# Fitting a minibinder to a mixed apolar and charged site on FolD

This site on the bacterial bifunctional protein FolD poses a problem of mixed chemistry. Aromatic and aliphatic side chains lie among charged residues and glycine-rich loops, so a binder has to cover greasy surface without stranding polar groups away from water. The starting point is a helical minibinder of 63 residues. All structures and binding effects here are computed rather than measured, and they may be mistaken.

Target sequence: MITKIIDGRKIAKEITESLKTKVEDFIQKNRITPELAVIIVGEDPASLFYVKMIGKTCEKVSINFKEHNLSKETSPEELLKLINNLNKDKKISGIIVQVPLPKHINQDQIQEVVNPSKDVDCFNPINMGRLALGKPEFLPCTPYAVYELIKRENIEVEGKHTVIIGRSNIVGRPMALILLQKKEHANATITVCHSLTKDLIYFTRQADILIAAVGKPEIIKRDMVKEGAIIIDVGTNEVGGKLVGDVAYDEVLGKVSLVTPVPGGVGPITNVMLMQNTLKAAEKLVN

Starting binder: MKRKFLNDLEGYNIDELVDEMREFLEDDFGLHFSDKDLRFMLYYLADNDEGENWYDDIEEIFD

A model of the two together, with the target as the first chain:
């Protein structure tokens, strides 16, 4: 069969353009610009890069962006005070506390203080709990990107068997909860596999939709998937100087109906979904 | 103003790109990143190619 390659960059561009229009309409209607506050404690270089890239994405969609740079010696009390001030500030739509935090600051305690209605990256356990109850405030950005890809590619999930490989709190667990919801584009039958799953192939061969989120290069091979399956590869790995996913991409071509590449599949969409959550947060604040 | 992107290059090698990025950051900005951080930056840029190249992205971020 001819495998369709899902173009994640094209999907991300479409979402970005649509979102810019929605944000600008929101601003015109409410005279309020959504604002994302990001707190960085210390000078971790990867964190600085990521925060700057978030700022560029905010610019593309007309969302205000404000960095709060604190020294690595900042006390937990000072950080909590800043978070509480941002929680109360009606101009702030979303709050991110960038991890990692210095060792003297308890990350879990800090994330629990962020107002759940401004927790746009879903680090507060209350938002995971709301998702588990089928009434999410926000969706974590990576599984949200997969969900959006499913919708935009018109992938039928209801009545289909979705197999998720990986059970992390940032991808696998929330992905299962999103697809279990009693709603359009959900109502899936879910199997979640992980490193202790015996006979992994037994489950992967049953998948109408296979979501790979393991972080192991090309671990999902041609003989592990069924004819006509839909493959969504969340992983990013390296082999021989090349970027690869968790799926042996070249091996599944001609056997599967749809596949996401790495790079250019899920990743580009993930980076935009934070903006969608930030707009949602702003919309709820004015209601 | 055309430059290379990971998704536009046949035969790219991540290790070579890491070395190029390290040299650029050190020479032009005086910044020193670990191997792990450089790879994270390259992975991110490879996914988020919107017609820009990574030299321009780095300049916008750290300039």
């Amino acid at each position: 069969m001819i495998t369709k390659i899902i173009d994640g960059r094209k999907i991300a561009k479409e979402i970005t353009e649509s979102l810019k229009t929605k944000v600008e309409d929101f601003i015109q209607k409410n005279r309020i610009t959504p604002e994302l506050a990001v707190i960085i404690v210390g000078e971790d270089p990867a964190s600085l890069f990521y925060v700057k890239m978030i700022g560029k994405t905010c610019e593309k969609v007309s969302i205000n962006f404000k960095e709060h740079n604190l020294s690595k010696e900042t006390s937990p009390e000072e950080l909590l005070k800043l978070i509480n001030n941002l929680n109360k500030d009606k101009k702030i739509s979303g709050i991110i506390v960038q991890v990692p935090l210095p060792k003297h600051i308890n990350q879990d305690q800090i994330q629990e203080v962020v107002n759940p209605s401004k927790d746009v990256d879903c680090f507060n356990p209350i938002n995971m709990g709301r998702l588990a109850l089928g009434k999410p405030e926000f969706l974590p950005c990576t599984p949200y990107a997969v969900y959006e890809l499913i919708k935009r590619e018109n992938i039928e999930v209801e009545g289909k068997h979705t197999v998720i490989i990986g059970r992390s709190n940032i991808v696998g667990r929330p992905m299962a909860l999103i697809l279990l919801q009693k709603k359009e584009h959900a109502n899936a039958t879910i199997t979640v596999c992980h490193s202790l799953t015996k006979d992994l192939i037994y489950f992967t061969r049953q998948a109408d939709i296979l979501i790979a989120a393991v972080g192991k290069p090309e671990i999902i091979k041609r003989d592990m998937v069924k004819e006509g399956a839909i493959i969504i590869d969340v992983g990013t790995n390296e082999v021989g100087g090349k970027l690869v996913g968790d799926v042996a991409y070249d091996e599944v071509l001609g056997k599967v109906s749809l596949v996401t590449p790495v790079p250019g599949g899920v990743g580009p969409i993930t980076n935009v979904m934070l903006m969608q959550n930030t707009l949602k947060a702003a919309e709820k604040l004015v209601n | 103003m055309k430059r290379k992107f990971l998704n536009d290059l046949e035969g790219y090698n991540i290790d070579e790109l890491v070395d190029e990025m390290r040299e650029f950051l050190e020479d032009d900005f005086g910044l020193h990143f670990s191997d792990k951080d450089l790879r994270f930056m390259l992975y991110y840029l490879a996914d988020n190619d919107e017609g820009e190249n990574w030299y321009d992205d780095i300049e916008e971020i750290f300039d």

## Ala46→Ile + Phe62→Tyr

Binder Ala46, in helix 2, touches target Pro263 and hydrogen-bonds through its backbone to target Arg9. Binder Phe62, in helix 3, rests against target Phe49. Swapping in both substitutions is predicted to make a stronger binder, and they are carried forward.

Ile46 keeps alanine's contacts and also reaches target Leu243. Tyr62 moves to target Pro45 and Leu48, hydrogen-bonding to the Pro45 backbone. Extra apolar coverage and a partnered hydroxyl could each help, but their contributions cannot be separated.

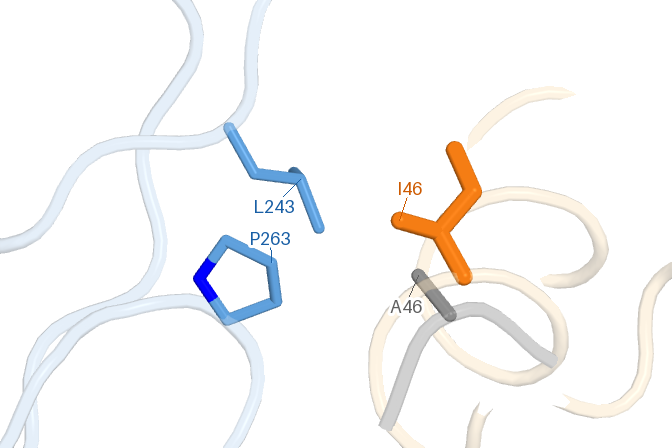
Ala46→Ile, with the old side chain in gray, the new one in orange, and target Leu243 and Pro263 in blue. The close-ups each come from a single predicted structure, whose polar contacts are dashed; only those that persist from model to model count as bonds in the text.

## Asp15→His + Glu50→Ala

Binder Asp15, in helix 1, sits near the like-charged target Glu238, while binder loop residue Glu50 forms a salt bridge with target Lys60. Against the best design so far, the predicted outcome is a wash, and neither substitution is kept.

His15 touches target Gly241 and hydrogen-bonds to its backbone, whereas Ala50 has no lasting contact. Relieving a repulsion may offset losing an attraction, or both may matter little.

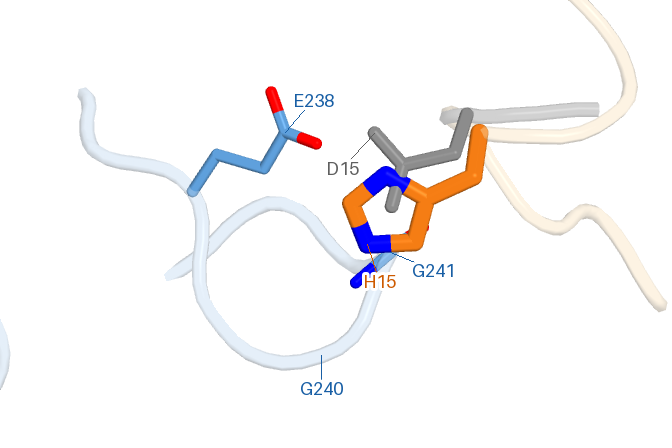
Asp15→His beside target Glu238, Gly240 and Gly241.

## Tyr12→Val + Tyr43→His

Binder loop residue Tyr12 lies against target Lys242 and hydrogen-bonds with it and Leu243. Binder Tyr43, in helix 2, covers target Thr236, Glu238 and Leu243 and hydrogen-bonds to the glutamate. Computationally, this variant binds comparably to the best design so far, so both tyrosines stay.

Val12 only grazes target Gly241, while His43 retains the Glu238 bond and the Leu243 contact. Histidine may preserve what matters most at position 43.

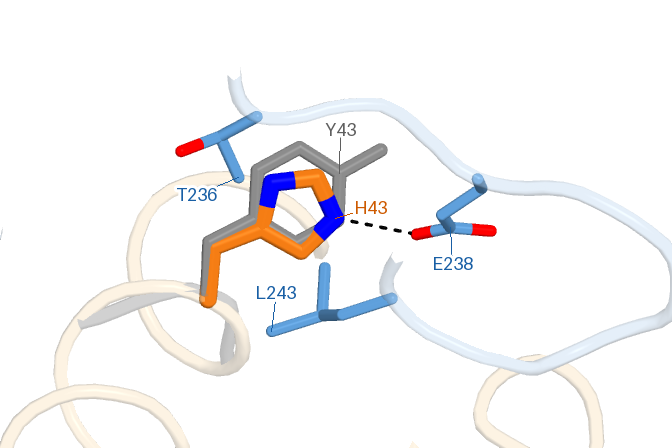
Tyr43→His with target Thr236, Glu238 and Leu243.

## Phe33→Ile + Tyr62→Leu

Binder loop residue Phe33 touches target Pro45, and binder Tyr62 engages target Pro45 and Leu48. With both replaced, the modelled hold on the target is essentially unchanged, and the pair is set aside.

Ile33 still meets Pro45, but Leu62 makes no persistent contact. Binder Phe40 and Met41 pick up target Ala46 and Pro45, respectively, which may compensate.

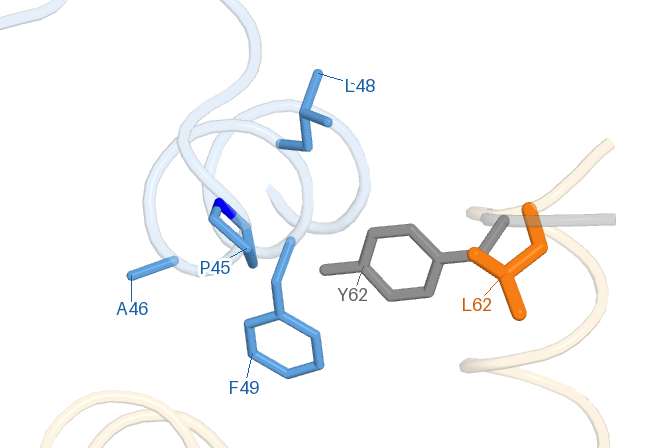
Tyr62→Leu near target Pro45, Ala46, Leu48 and Phe49.

## Ile61→Val

Binder Ile61, in helix 3, nestles against target Leu48, Phe49 and Lys52. Swapping in valine is expected to leave an equally good binder, so isoleucine stays.

Val61 reaches the same residues, with some reshuffling of neighboring contacts. Isoleucine's extra carbon appears dispensable.

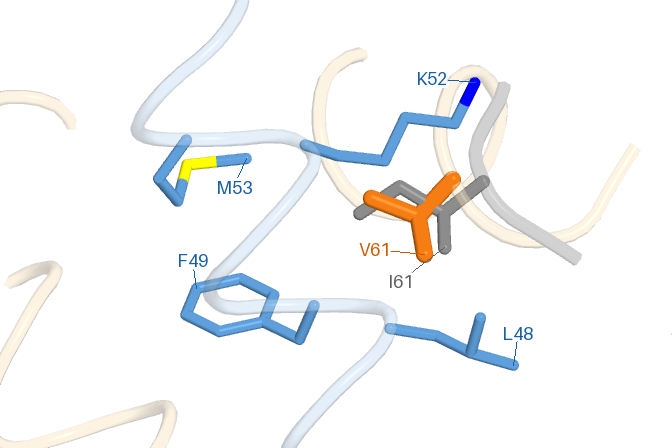
Ile61→Val among target Leu48, Phe49, Lys52 and Met53.

## Tyr44→Phe

Binder Tyr44, in helix 2, contacts target Phe49, Met53 and Asn271. Relative to the best design so far, removing its hydroxyl brings neither a predicted gain nor a loss, and tyrosine is retained.

Phe44 keeps Phe49 and Met53 but lets go of Asn271. This suggests that the ring's apolar packing matters more than the hydroxyl.

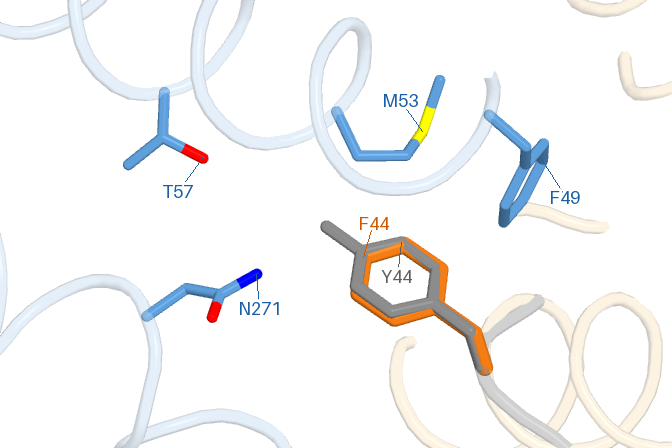
Tyr44→Phe with target Phe49, Met53, Thr57 and Asn271.

## Phe24→Tyr + Asp57→Ile

Binder Phe24, in helix 1, has no regular contact with the target. Binder Asp57, in helix 3, forms a salt bridge with target Lys56. Computationally, the variant binds more favorably than the best design so far, and both substitutions are adopted.

Tyr24 remains off the interface, while Ile57 settles against target Met53. Elsewhere, binder Tyr44 gains a hydrogen bond to target Asn271, binder Asp47 gains contact with target Gly267, and binder Glu50 loses its salt bridge. Covering methionine may be worth more than ion pairs that compete with water, although an indirect effect of Tyr24 cannot be excluded.

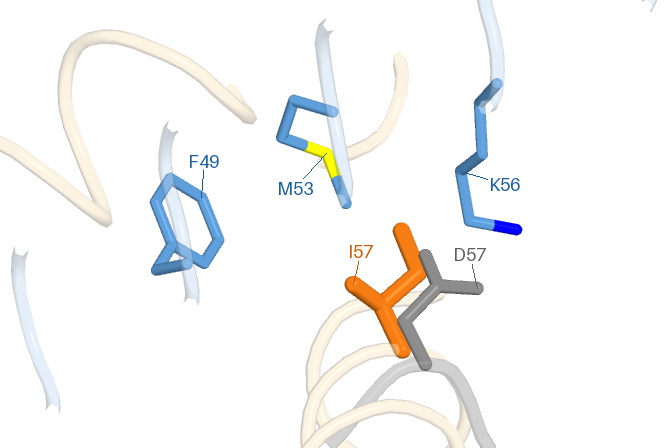
Asp57→Ile beside target Phe49, Met53 and Lys56.

## Leu45→Arg + Asp47→Leu

Both positions lie in binder helix 2. Leu45 touches target Phe49. Asp47 fits against target Pro263, Gly267 and Pro268, hydrogen-bonds to the backbone of target Gly264, and bonds through its own backbone to target Arg9. With these substitutions, the predicted hold loosens sharply, and the variant is dropped.

Arg45 finds no stable partner, and Leu47 shifts to target Thr236 and Leu243, giving up both hydrogen bonds. A carboxylate can accept bonds from the backbone amides of a glycine-rich loop, which leucine cannot do, and arginine is a poor replacement for compact apolar packing. Either change could account for much of the loss.

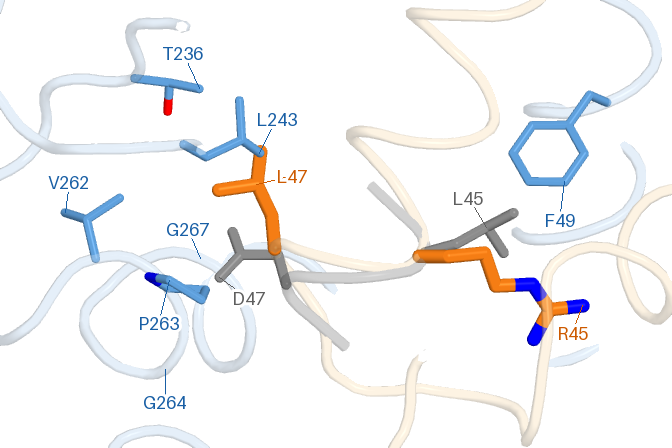
Leu45→Arg + Asp47→Leu with target Phe49, Thr236, Leu243, Pro263, Gly264 and Gly267.

## Glu10→Gln

Binder loop residue Glu10 makes a backbone hydrogen bond to target Lys242. Swapping in glutamine leaves predicted binding about as strong as before, so glutamate remains.

Gln10 has no sustained target contact, suggesting that neither the bond nor the charge contributes much.

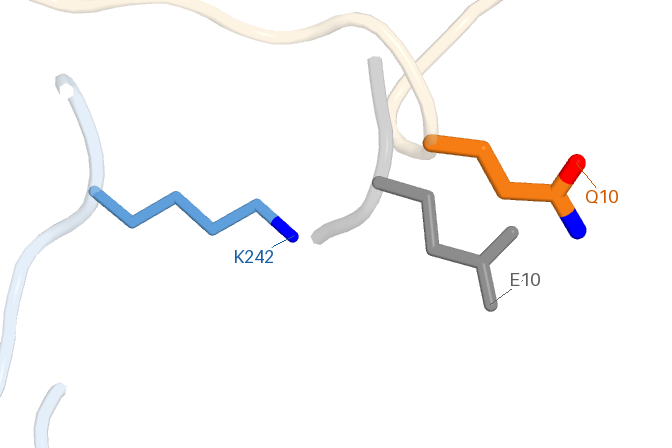
Glu10→Gln near target Lys242.

## Met41→Ser

Binder Met41, in helix 2, leans on target Phe49. Compared with the best design so far, the computed outcome for serine is a loss, and methionine stays.

Ser41 still touches Phe49, but binder Tyr44 loses its bond to target Asn271 and binder Ile61 loses target Leu48. A small polar side chain probably covers the ring less well and gives its neighbors less support.

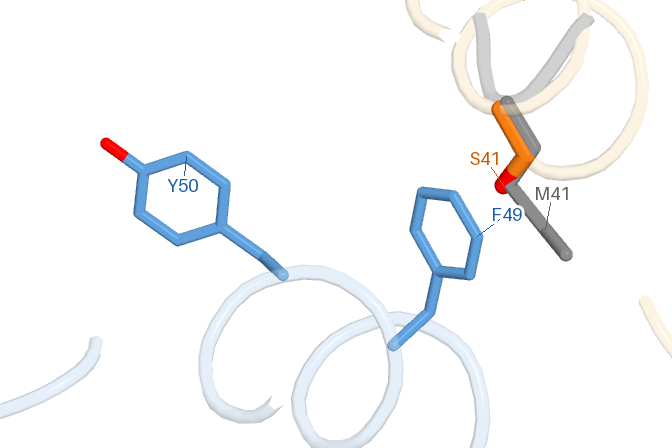
Met41→Ser beside target Phe49 and Tyr50.

## Glu10→Asp

This substitution shortens binder Glu10, whose backbone bonds to target Lys242, while keeping its charge. In the model, the variant binds much like the best design so far, and it is not adopted.

Asp10 merely brushes Lys242. As with glutamine, the position seems tolerant.

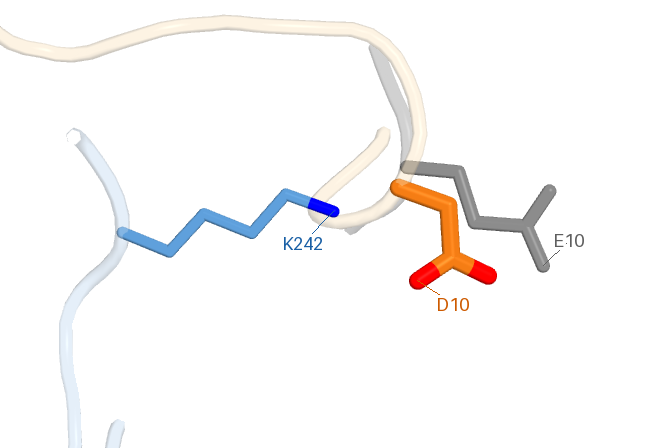
Glu10→Asp near target Lys242.

## Phe33→Leu

In the best design so far, binder Phe33 reaches from its loop to target Pro45 and Ala46. With leucine, the predicted hold tightens, and the substitution is carried forward.

Leu33 touches only Pro45, so the contacts do not explain the gain. Leucine may simply fit this space better. Isoleucine brought no gain earlier, but it branches differently and came with Tyr62→Leu.

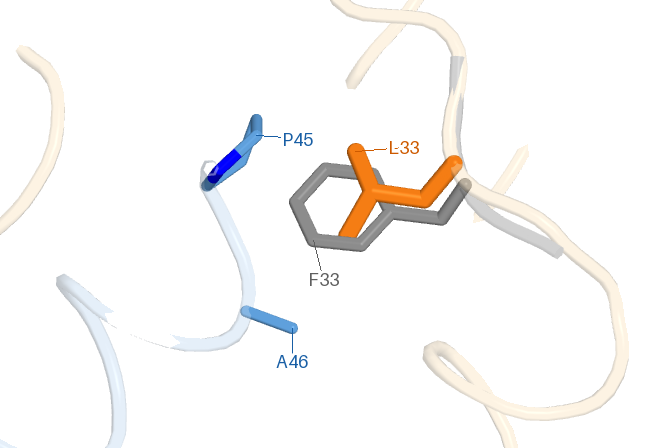
Phe33→Leu with target Pro45 and Ala46.

## Tyr44→Phe + Ile46→Val

Binder Tyr44 now contacts target Phe49, Tyr50, Met53 and Asn271, hydrogen-bonding to the last. Binder Ile46 touches target Leu243 and Pro263, with a backbone bond to target Arg9. Swapping in the smaller pair is predicted to leave an equally good binder, and it is not kept.

Both new residues retain their packing partners, and Val46 keeps the Arg9 bond. The Asn271 bond disappears, while binder Tyr12 regains contacts with target Lys242 and Leu243. Modest trimming seems tolerable when the apolar contacts survive.

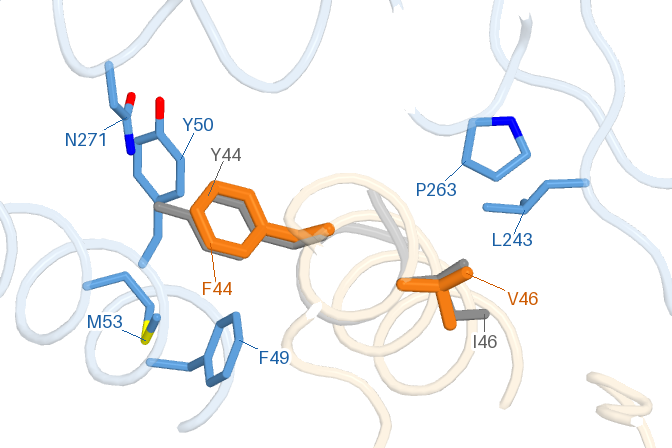
Tyr44→Phe + Ile46→Val among target Phe49, Tyr50, Met53, Leu243, Pro263 and Asn271.

## Asp37→Ser + Leu45→Tyr

In binder helix 2, Asp37 touches target Ala46 and lies near the like-charged target Asp44, while Leu45 rests on target Phe49. Against the best design so far, the predicted outcome is a loss, so neither substitution is kept.

Ser37 scarcely reaches Ala46, Tyr45 makes no lasting contact, and binder Phe40 also loses target Phe49. Poorer packing around that ring probably outweighs any relief of charge repulsion, though neither substitution is tested alone.

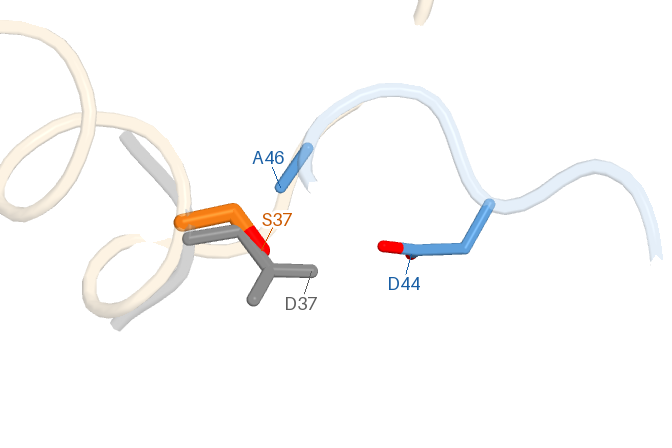
Asp37→Ser near target Asp44 and Ala46.

## What this target wants from a binder

The best design overall carries Phe24→Tyr + Phe33→Leu + Ala46→Ile + Asp57→Ile + Phe62→Tyr. It is predicted to bind far better than the starting design, and its interface is modelled with confidence.

Final binder: MKRKFLNDLEGYNIDELVDEMREYLEDDFGLHLSDKDLRFMLYYLIDNDEGENWYDIIEEIYD

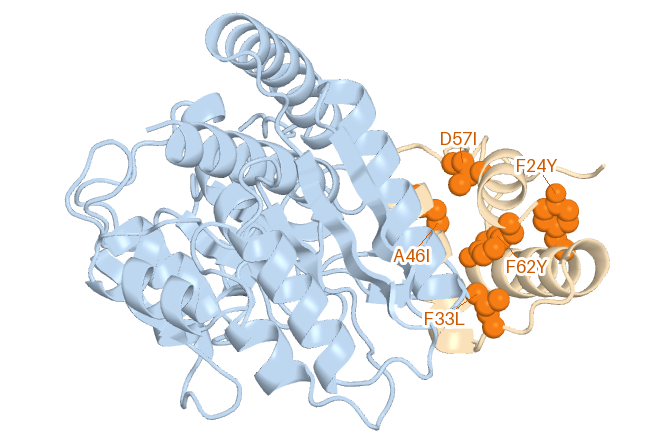
The final complex, with the target in pale blue, the binder in pale orange, and side chains that differ from the start as orange spheres.

The predictions favor substantial apolar side chains around target Phe49, supplied by binder Phe40, Met41, Tyr44, Leu45 and Ile61. Phenylalanine serves about equally well at position 44, as does valine at 61. Beside target Pro45, they favor leucine over phenylalanine at binder position 33, the only gain traced to a single substitution. Branched apolar residues at binder positions 46 and 57 and tyrosine at 62 are also reasonable choices, though their support comes from paired changes.

On the polar side, the predictions favor keeping binder Asp47 against the target's Gly264 loop. Binder Ile14 and Tyr43 cover the region around target Glu238 and Leu243, although position 14 is untested. The charges at binder positions 10, 15 and 50 appear less important.

The changes to avoid, by these predictions, are a small polar residue at binder position 41 and combinations that pull position 45 away from target Phe49 or strip position 47 of its hydrogen bonds.